The site on this Pseudomonas fimbrial-type adhesion domain-containing protein poses a problem of mixed chemistry. Nonpolar side chains lie among threonines, serines, asparagines and an aspartate, so a binder must cover hydrophobic surface while satisfying the polar groups it takes out of water. All structures and binding effects described here are model predictions, not experimental findings.

Target sequence: MKRQIIAVSLLMVASSVQFANAAASDGTINFTGAITAETCTINVNNNGSSPSVILPTVSTAGMNAVGLTKGSTALNFALTACTGTASNASVFFQGGSGITVNGTVANTAPSGVAATGIALQINDSGNFPVTIGSSNQLTSSLTPIANGNASMAYTVQYVTTNPAPTAGKFAGAVMYSINYQ

Starting nanobody (VHH): DVQLVESGGGLVQPGGSLRLSCAASGFTFSDYAMGWFRQAPGKEREFIGAIGPYGDPAYYAVSEKGRFTISRDNSKNTLYLQMNSLRPEDTAVYYCAAHSRYIASRNRREYDYWGQGTLVTVSS

Numbering is sequential along each chain and follows no antibody scheme. The nanobody meets the target mainly through CDR2 and CDR3. Each step compares a variant with the reference, the best design so far, which is initially the starting nanobody.

The prediction for Tyr59→Leu + Tyr102→Phe gives its effect on binding as strongly unfavorable. In the reference, CDR2 Tyr59 lies against target Asn127, Phe128 and Pro129. CDR3 Tyr102 nestles among target Val66, Asn102, Thr104, Val159 and Thr161, hydrogen-bonding to Thr104. The variant cannot be placed reliably, which may reflect losing the ring at 59, the hydroxyl at 102, or both.

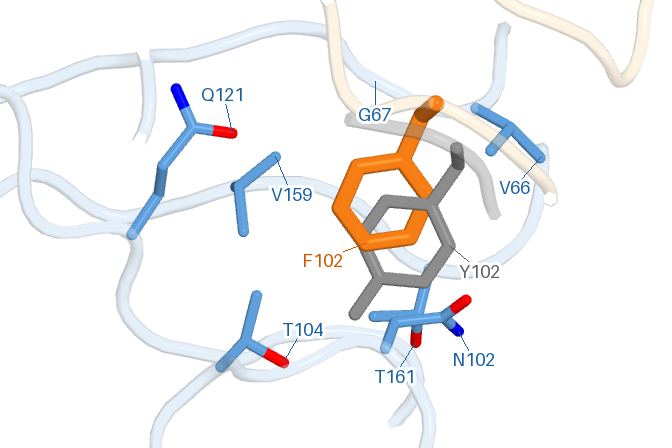
Tyr102→Phe, with the old side chain gray, the new one orange, and target residues including Val66, Asn102 and Thr104 blue. The close-ups each come from a single predicted structure, whose polar contacts are dashed; the description keeps to bonds found in a majority of the models.

The binder bearing Pro53→Val + Asn107→Tyr is predicted to underperform the reference by far. CDR2 Pro53 grazes target Val66, and CDR3 Asn107 rests on target Asn136. No dependable complex emerges after the swaps. Proline restricts the backbone, so its removal may reshape CDR2, although this step cannot separate the two changes.

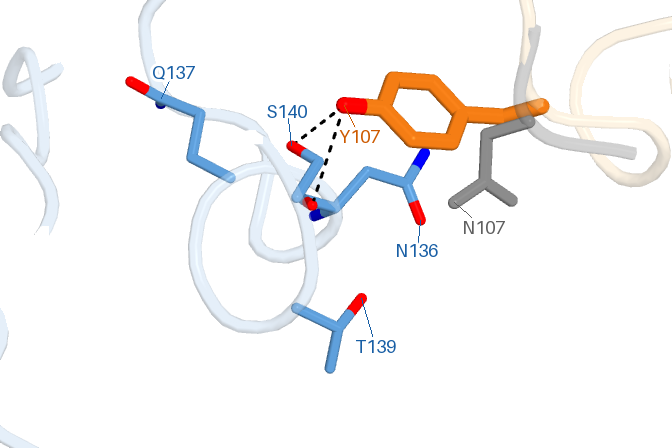
Asn107→Tyr with target Asn136, Gln137, Thr139 and Ser140.

Predicted affinity following Ala104→Met decreases sharply. CDR3 Ala104 only brushes target Pro129, yet methionine here leaves the binding geometry uncertain. A light contact need not mean spare room, and the longer side chain probably crowds the target or its own loop.

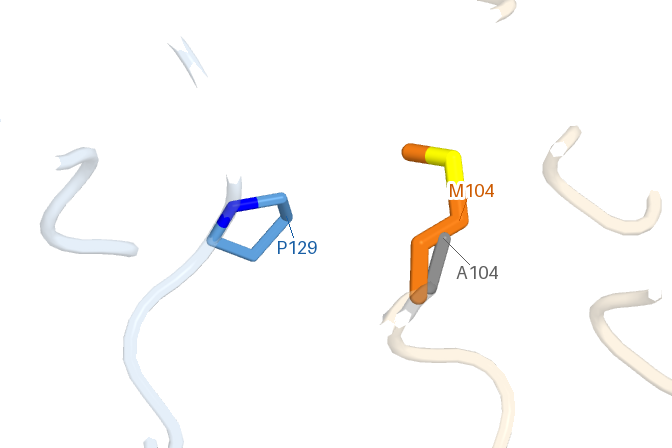
Ala104→Met beside target Pro129.

The Glu110→Tyr variant is dropped, as it is expected to bind far worse. CDR3 Glu110 hydrogen-bonds to target Thr131, Ser134 and Asn136, whereas the tyrosine variant has no trustworthy bound arrangement. A compact carboxylate can accept bonds from several donors at once, a role that a bulky phenol is unlikely to fill.

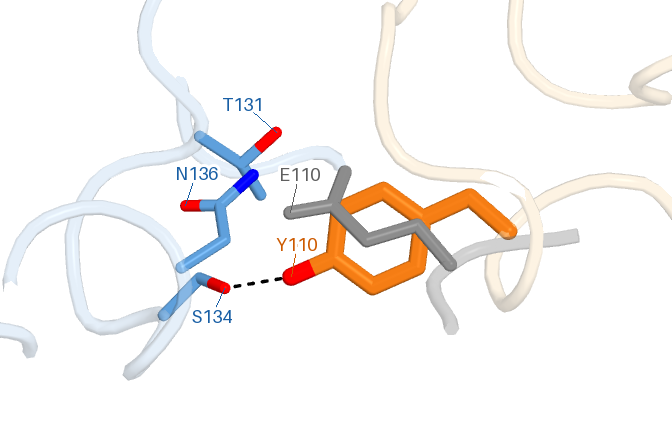
Glu110→Tyr with target Thr131, Ser134 and Asn136.

For Arg106→Phe, the computed effect on binding is strongly unfavorable. CDR3 Arg106 forms a salt bridge with target Asp124, leans on target Phe128 and hydrogen-bonds to target Ser141. Phenylalanine could in principle stack against the target's ring, but the variant is not reliably positioned. Lost charge pairing is a plausible cause.

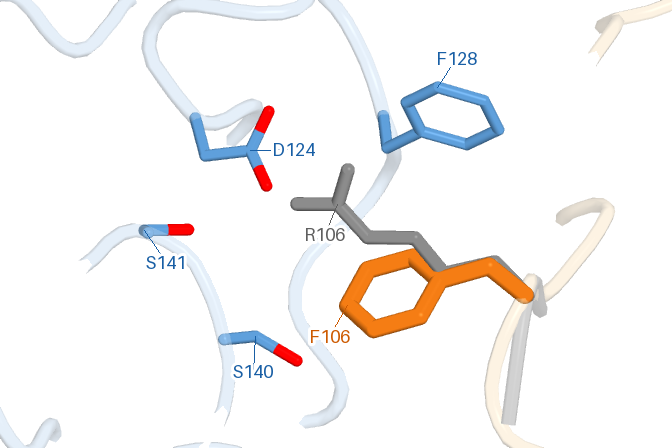
Arg106→Phe laid onto the reference pose, with target Asp124, Phe128, Ser140 and Ser141.

The binder bearing Pro57→Asn + Asn107→Tyr is predicted to outperform the reference and takes its place. Tyr107 keeps the contact with target Asn136 and adds hydrogen bonds to that residue's backbone and to target Ser140. CDR2 Asn57 skims target Gly67, as proline does, and also target Thr69. Elsewhere, binder Tyr54 gains contact with target Leu68, while binder Glu110 loses its packing against Asn136 but keeps the hydrogen bond. Tyrosine's longer reach may explain the gain, though neither swap is tested alone.

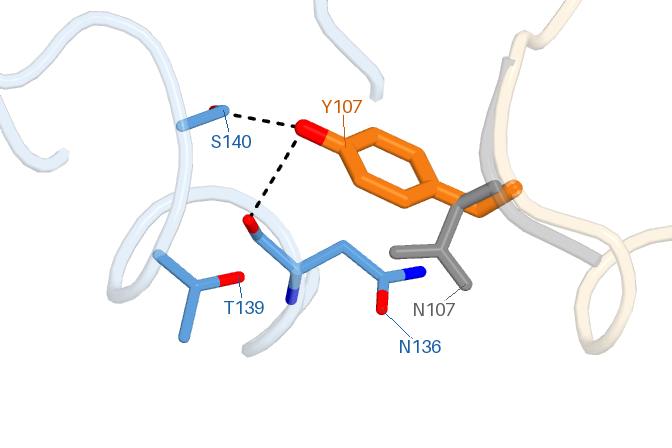
Asn107→Tyr with target Asn136, Thr139 and Ser140.

Modelled affinity following Tyr54→His is roughly maintained, and the reference keeps its tyrosine. Either ring at this CDR2 position rests against target Ala65 and Leu68, and in the variant binder Asp56 also meets Leu68. This patch appears to have no particular need for a phenol.

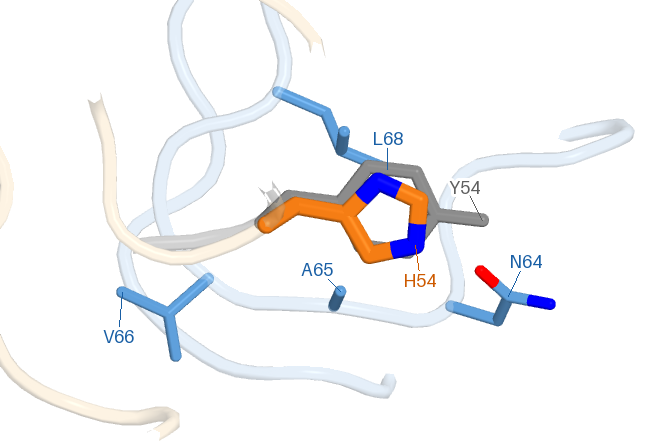
Tyr54→His with target Asn64, Ala65, Val66 and Leu68.

The Tyr59→Phe + Arg106→Ser variant is discarded, with far weaker predicted binding. Phenylalanine preserves the ring that covers target Asn127 to Pro129 but lacks the hydroxyl. Serine cannot replace arginine's salt bridge to target Asp124. The new contacts are uncertain, and although the result echoes Arg106→Phe, either swap could contribute.

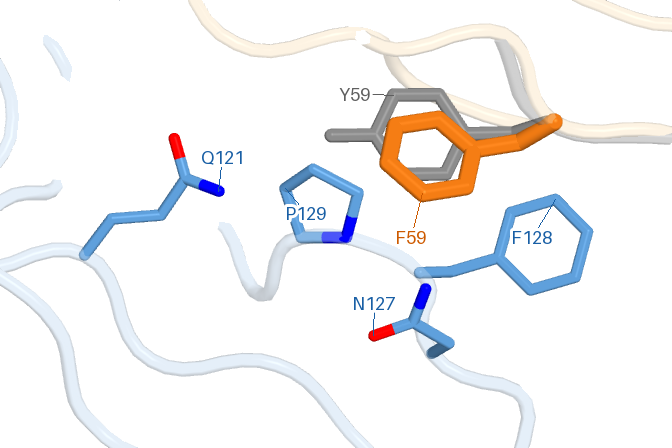
Tyr59→Phe laid onto the reference pose, with target Gln121, Asn127, Phe128 and Pro129.

The predicted effect of Ala104→Tyr + Glu110→Tyr on binding is strongly unfavorable. Large rings replace both the methyl beside target Pro129 and the carboxylate bonded to target Thr131, Ser134 and Asn136. No convincing complex results, in keeping with the earlier single swaps at these positions.

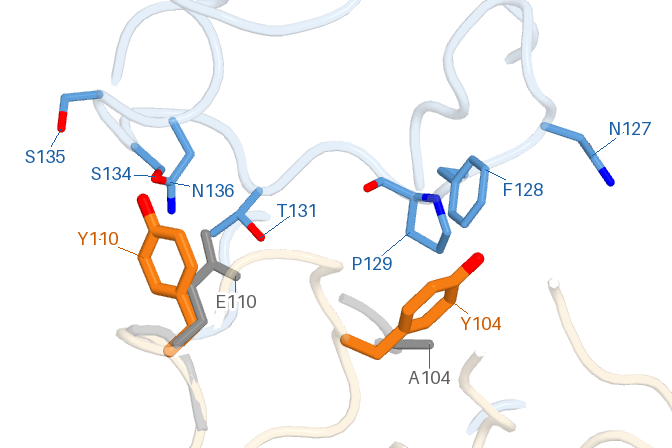
Ala104→Tyr + Glu110→Tyr laid onto the reference pose, with target residues including Pro129, Thr131, Ser134 and Asn136.

The binder bearing Ser30→Ile + Ser100→Asp is predicted to underperform the reference. CDR1 position 30 loses its faint contact with target Val66, while CDR3 position 100 still only grazes target Asn102. Binder Pro53 stops packing against target Val66 and Gly67. Meanwhile, binder Asp56 meets target Leu68, binder Asn57 bonds to the Gly67 backbone, and the binder's Tyr102 backbone bonds to target Asn102. These mixed changes do not clearly explain the decline.

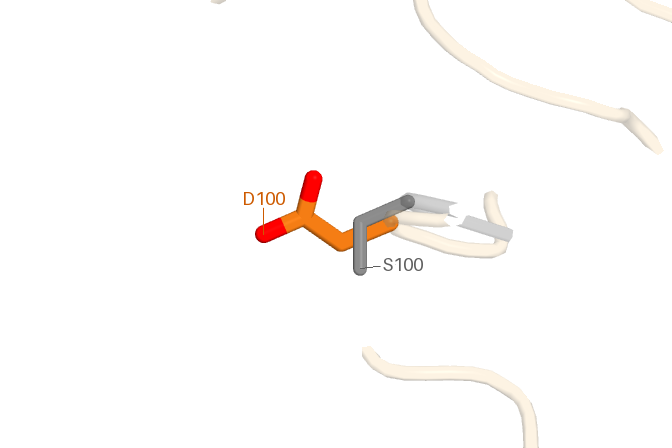
Ser100→Asp, with no target residue close enough to be drawn.

Computed affinity following Ser100→Arg + Ile103→Tyr falls steeply. In the reference, Ser100 lies at the edge of target Asn102, and CDR3 Ile103 fits against target Gln121 and Pro129. Both replacements are larger and may overfill the space, but the variant's placement is too uncertain to locate a clash.

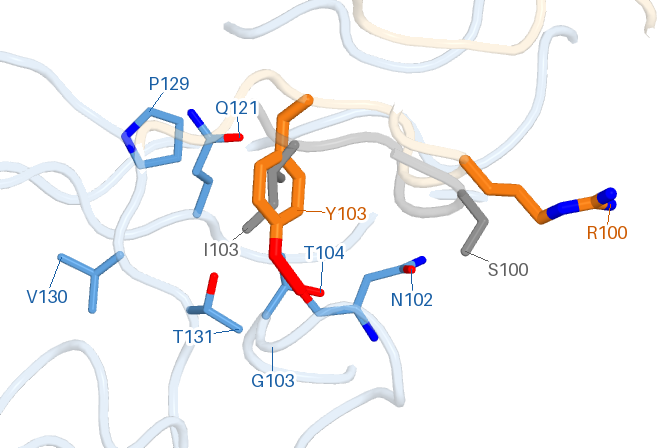
Ser100→Arg + Ile103→Tyr with target residues including Asn102, Thr104, Gln121 and Pro129.

The Tyr59→Thr + Ala104→Val variant is set aside, being predicted to bind far worse. Both original residues adjoin target Pro129, and the variant has no well-defined binding mode. Threonine is probably too short to cover target Asn127 to Pro129, while valine adds branching where a methyl may be all that fits.

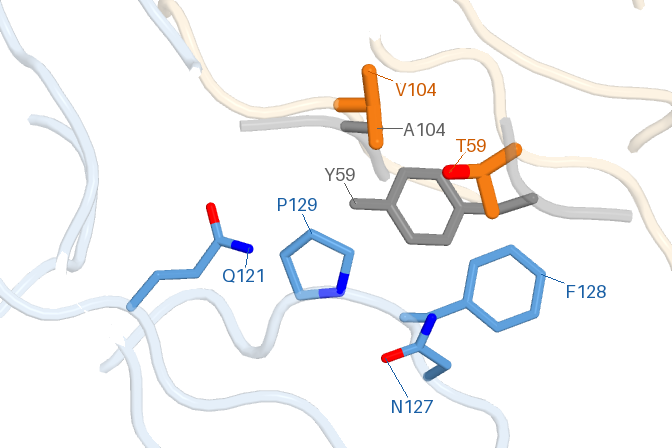
Tyr59→Thr + Ala104→Val with target Gln121, Asn127, Phe128 and Pro129.

For Arg109→Asp, the modelled effect on binding is favorable, and the swap joins the reference. CDR3 Arg109 makes no lasting contact with the target, whereas Asp109 hydrogen-bonds to target Asn136. The short carboxylate seems well suited to this asparagine, which binder Tyr107 and Glu110 already engage. The gain belongs to this swap alone, though charge reversal may matter alongside the new bond.

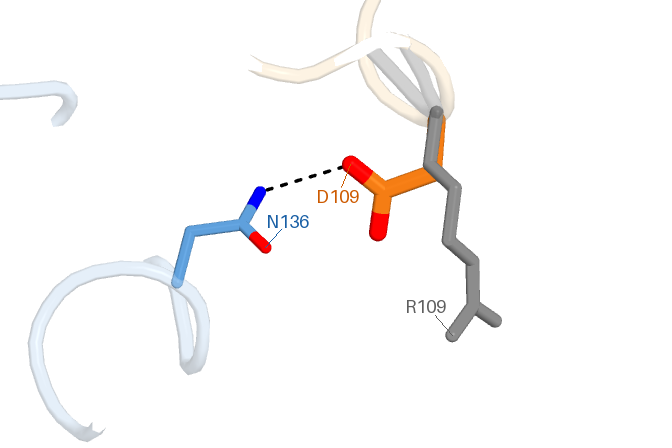
Arg109→Asp beside target Asn136.

The binder bearing Tyr102→Asp + Ile103→Phe is expected to fall far short of the reference. Aspartate puts a charge where a ring meets target Val66 and Val159, which is likely costly to bury. Phenylalanine substitutes a broad ring for the branched chain against target Thr104, Gln121 and Pro129. The new contacts cannot be assigned reliably, and either change could be responsible.

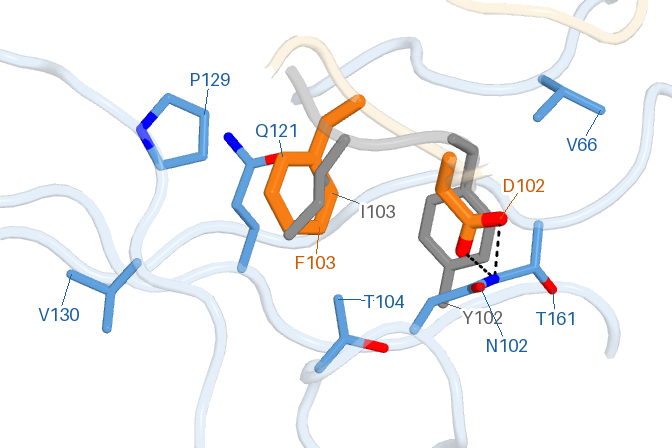
Tyr102→Asp + Ile103→Phe with target residues including Val66, Thr104, Gln121 and Pro129.

Predicted affinity following Asp31→Ser + Pro53→Val decreases greatly. CDR1 position 31 loses its light touch on target Val66. Pro53 sits snugly against target Val66 and Gly67, which Val53 only skims. Both variants containing Pro53→Val fare badly, suggesting that proline's shape or rigidity matters, although neither isolates it.

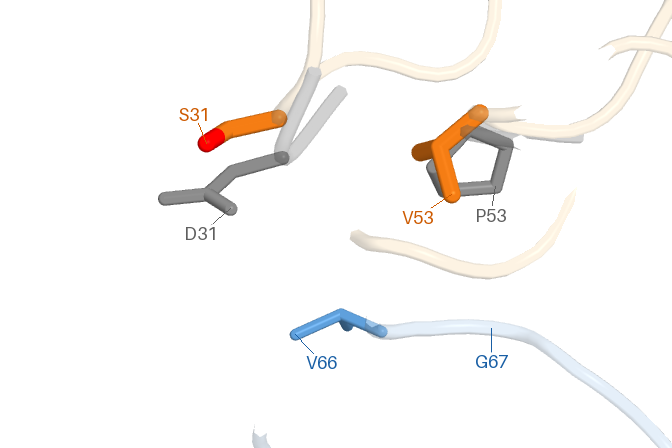
Asp31→Ser + Pro53→Val with target Val66 and Gly67.

The Tyr54→Ser + Ser100→Val variant is kept as the new reference, since it is predicted to bind better. Ser54 gives up target Ala65 but stays against target Leu68, and Val100, like serine, scarcely reaches target Asn102. Binder Asp56 gains contact with Leu68, and the binder's Tyr102 backbone bonds to target Asn102. Both additions also appear in the unfavorable Ser30→Ile + Ser100→Asp variant, so contacts alone do not explain the improvement.

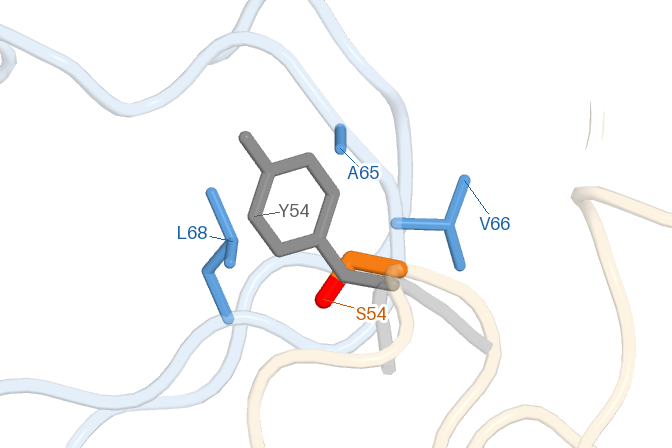
Tyr54→Ser with target Ala65, Val66 and Leu68.

The best design overall carries Tyr54→Ser + Pro57→Asn + Ser100→Val + Asn107→Tyr + Arg109→Asp. It ranks far above the start in the predictions, and its interface is modelled with confidence.

Final sequence: DVQLVESGGGLVQPGGSLRLSCAASGFTFSDYAMGWFRQAPGKEREFIGAIGPSGDNAYYAVSEKGRFTISRDNSKNTLYLQMNSLRPEDTAVYYCAAHVRYIASRYRDEYDYWGQGTLVTVSS

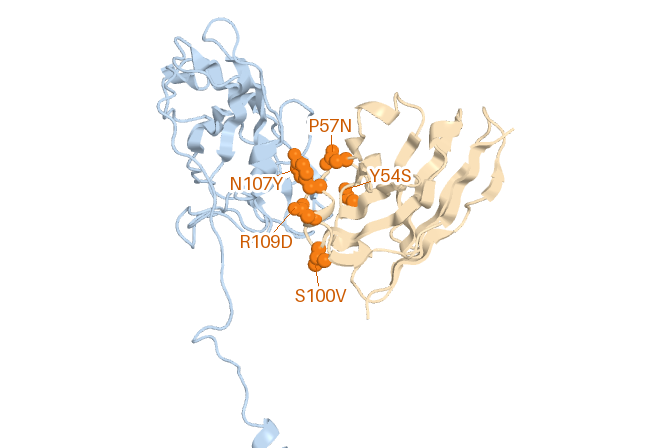
The whole final complex, with the target pale blue, the binder pale orange, and side chains that differ from the start as orange spheres.

For this target, the predictions favor a closely fitted core bordered by polar partners. In the core, binder Tyr59 covers target Asn127 to Pro129, and framework Phe47 meets target Phe128. Binder Tyr102 offers a ring to target Val66 and Val159 and a hydrogen bond to target Thr104, while binder Ile103 and a small Ala104 adjoin target Pro129. On the polar side, the preferred binder has a positive Arg106 for target Asp124, with Tyr107 and the carboxylates of Asp109 and Glu110 around target Asn136. In CDR2 it keeps Pro53, whereas position 54 accepts a ring or, alongside Val100, a serine.

The predictions most directly disfavor bulk at binder position 104 and aromatic replacements for Arg106 or Glu110. Changes to binder Pro53, Tyr59, Tyr102 and Ile103 also look costly, though that evidence comes only from paired swaps.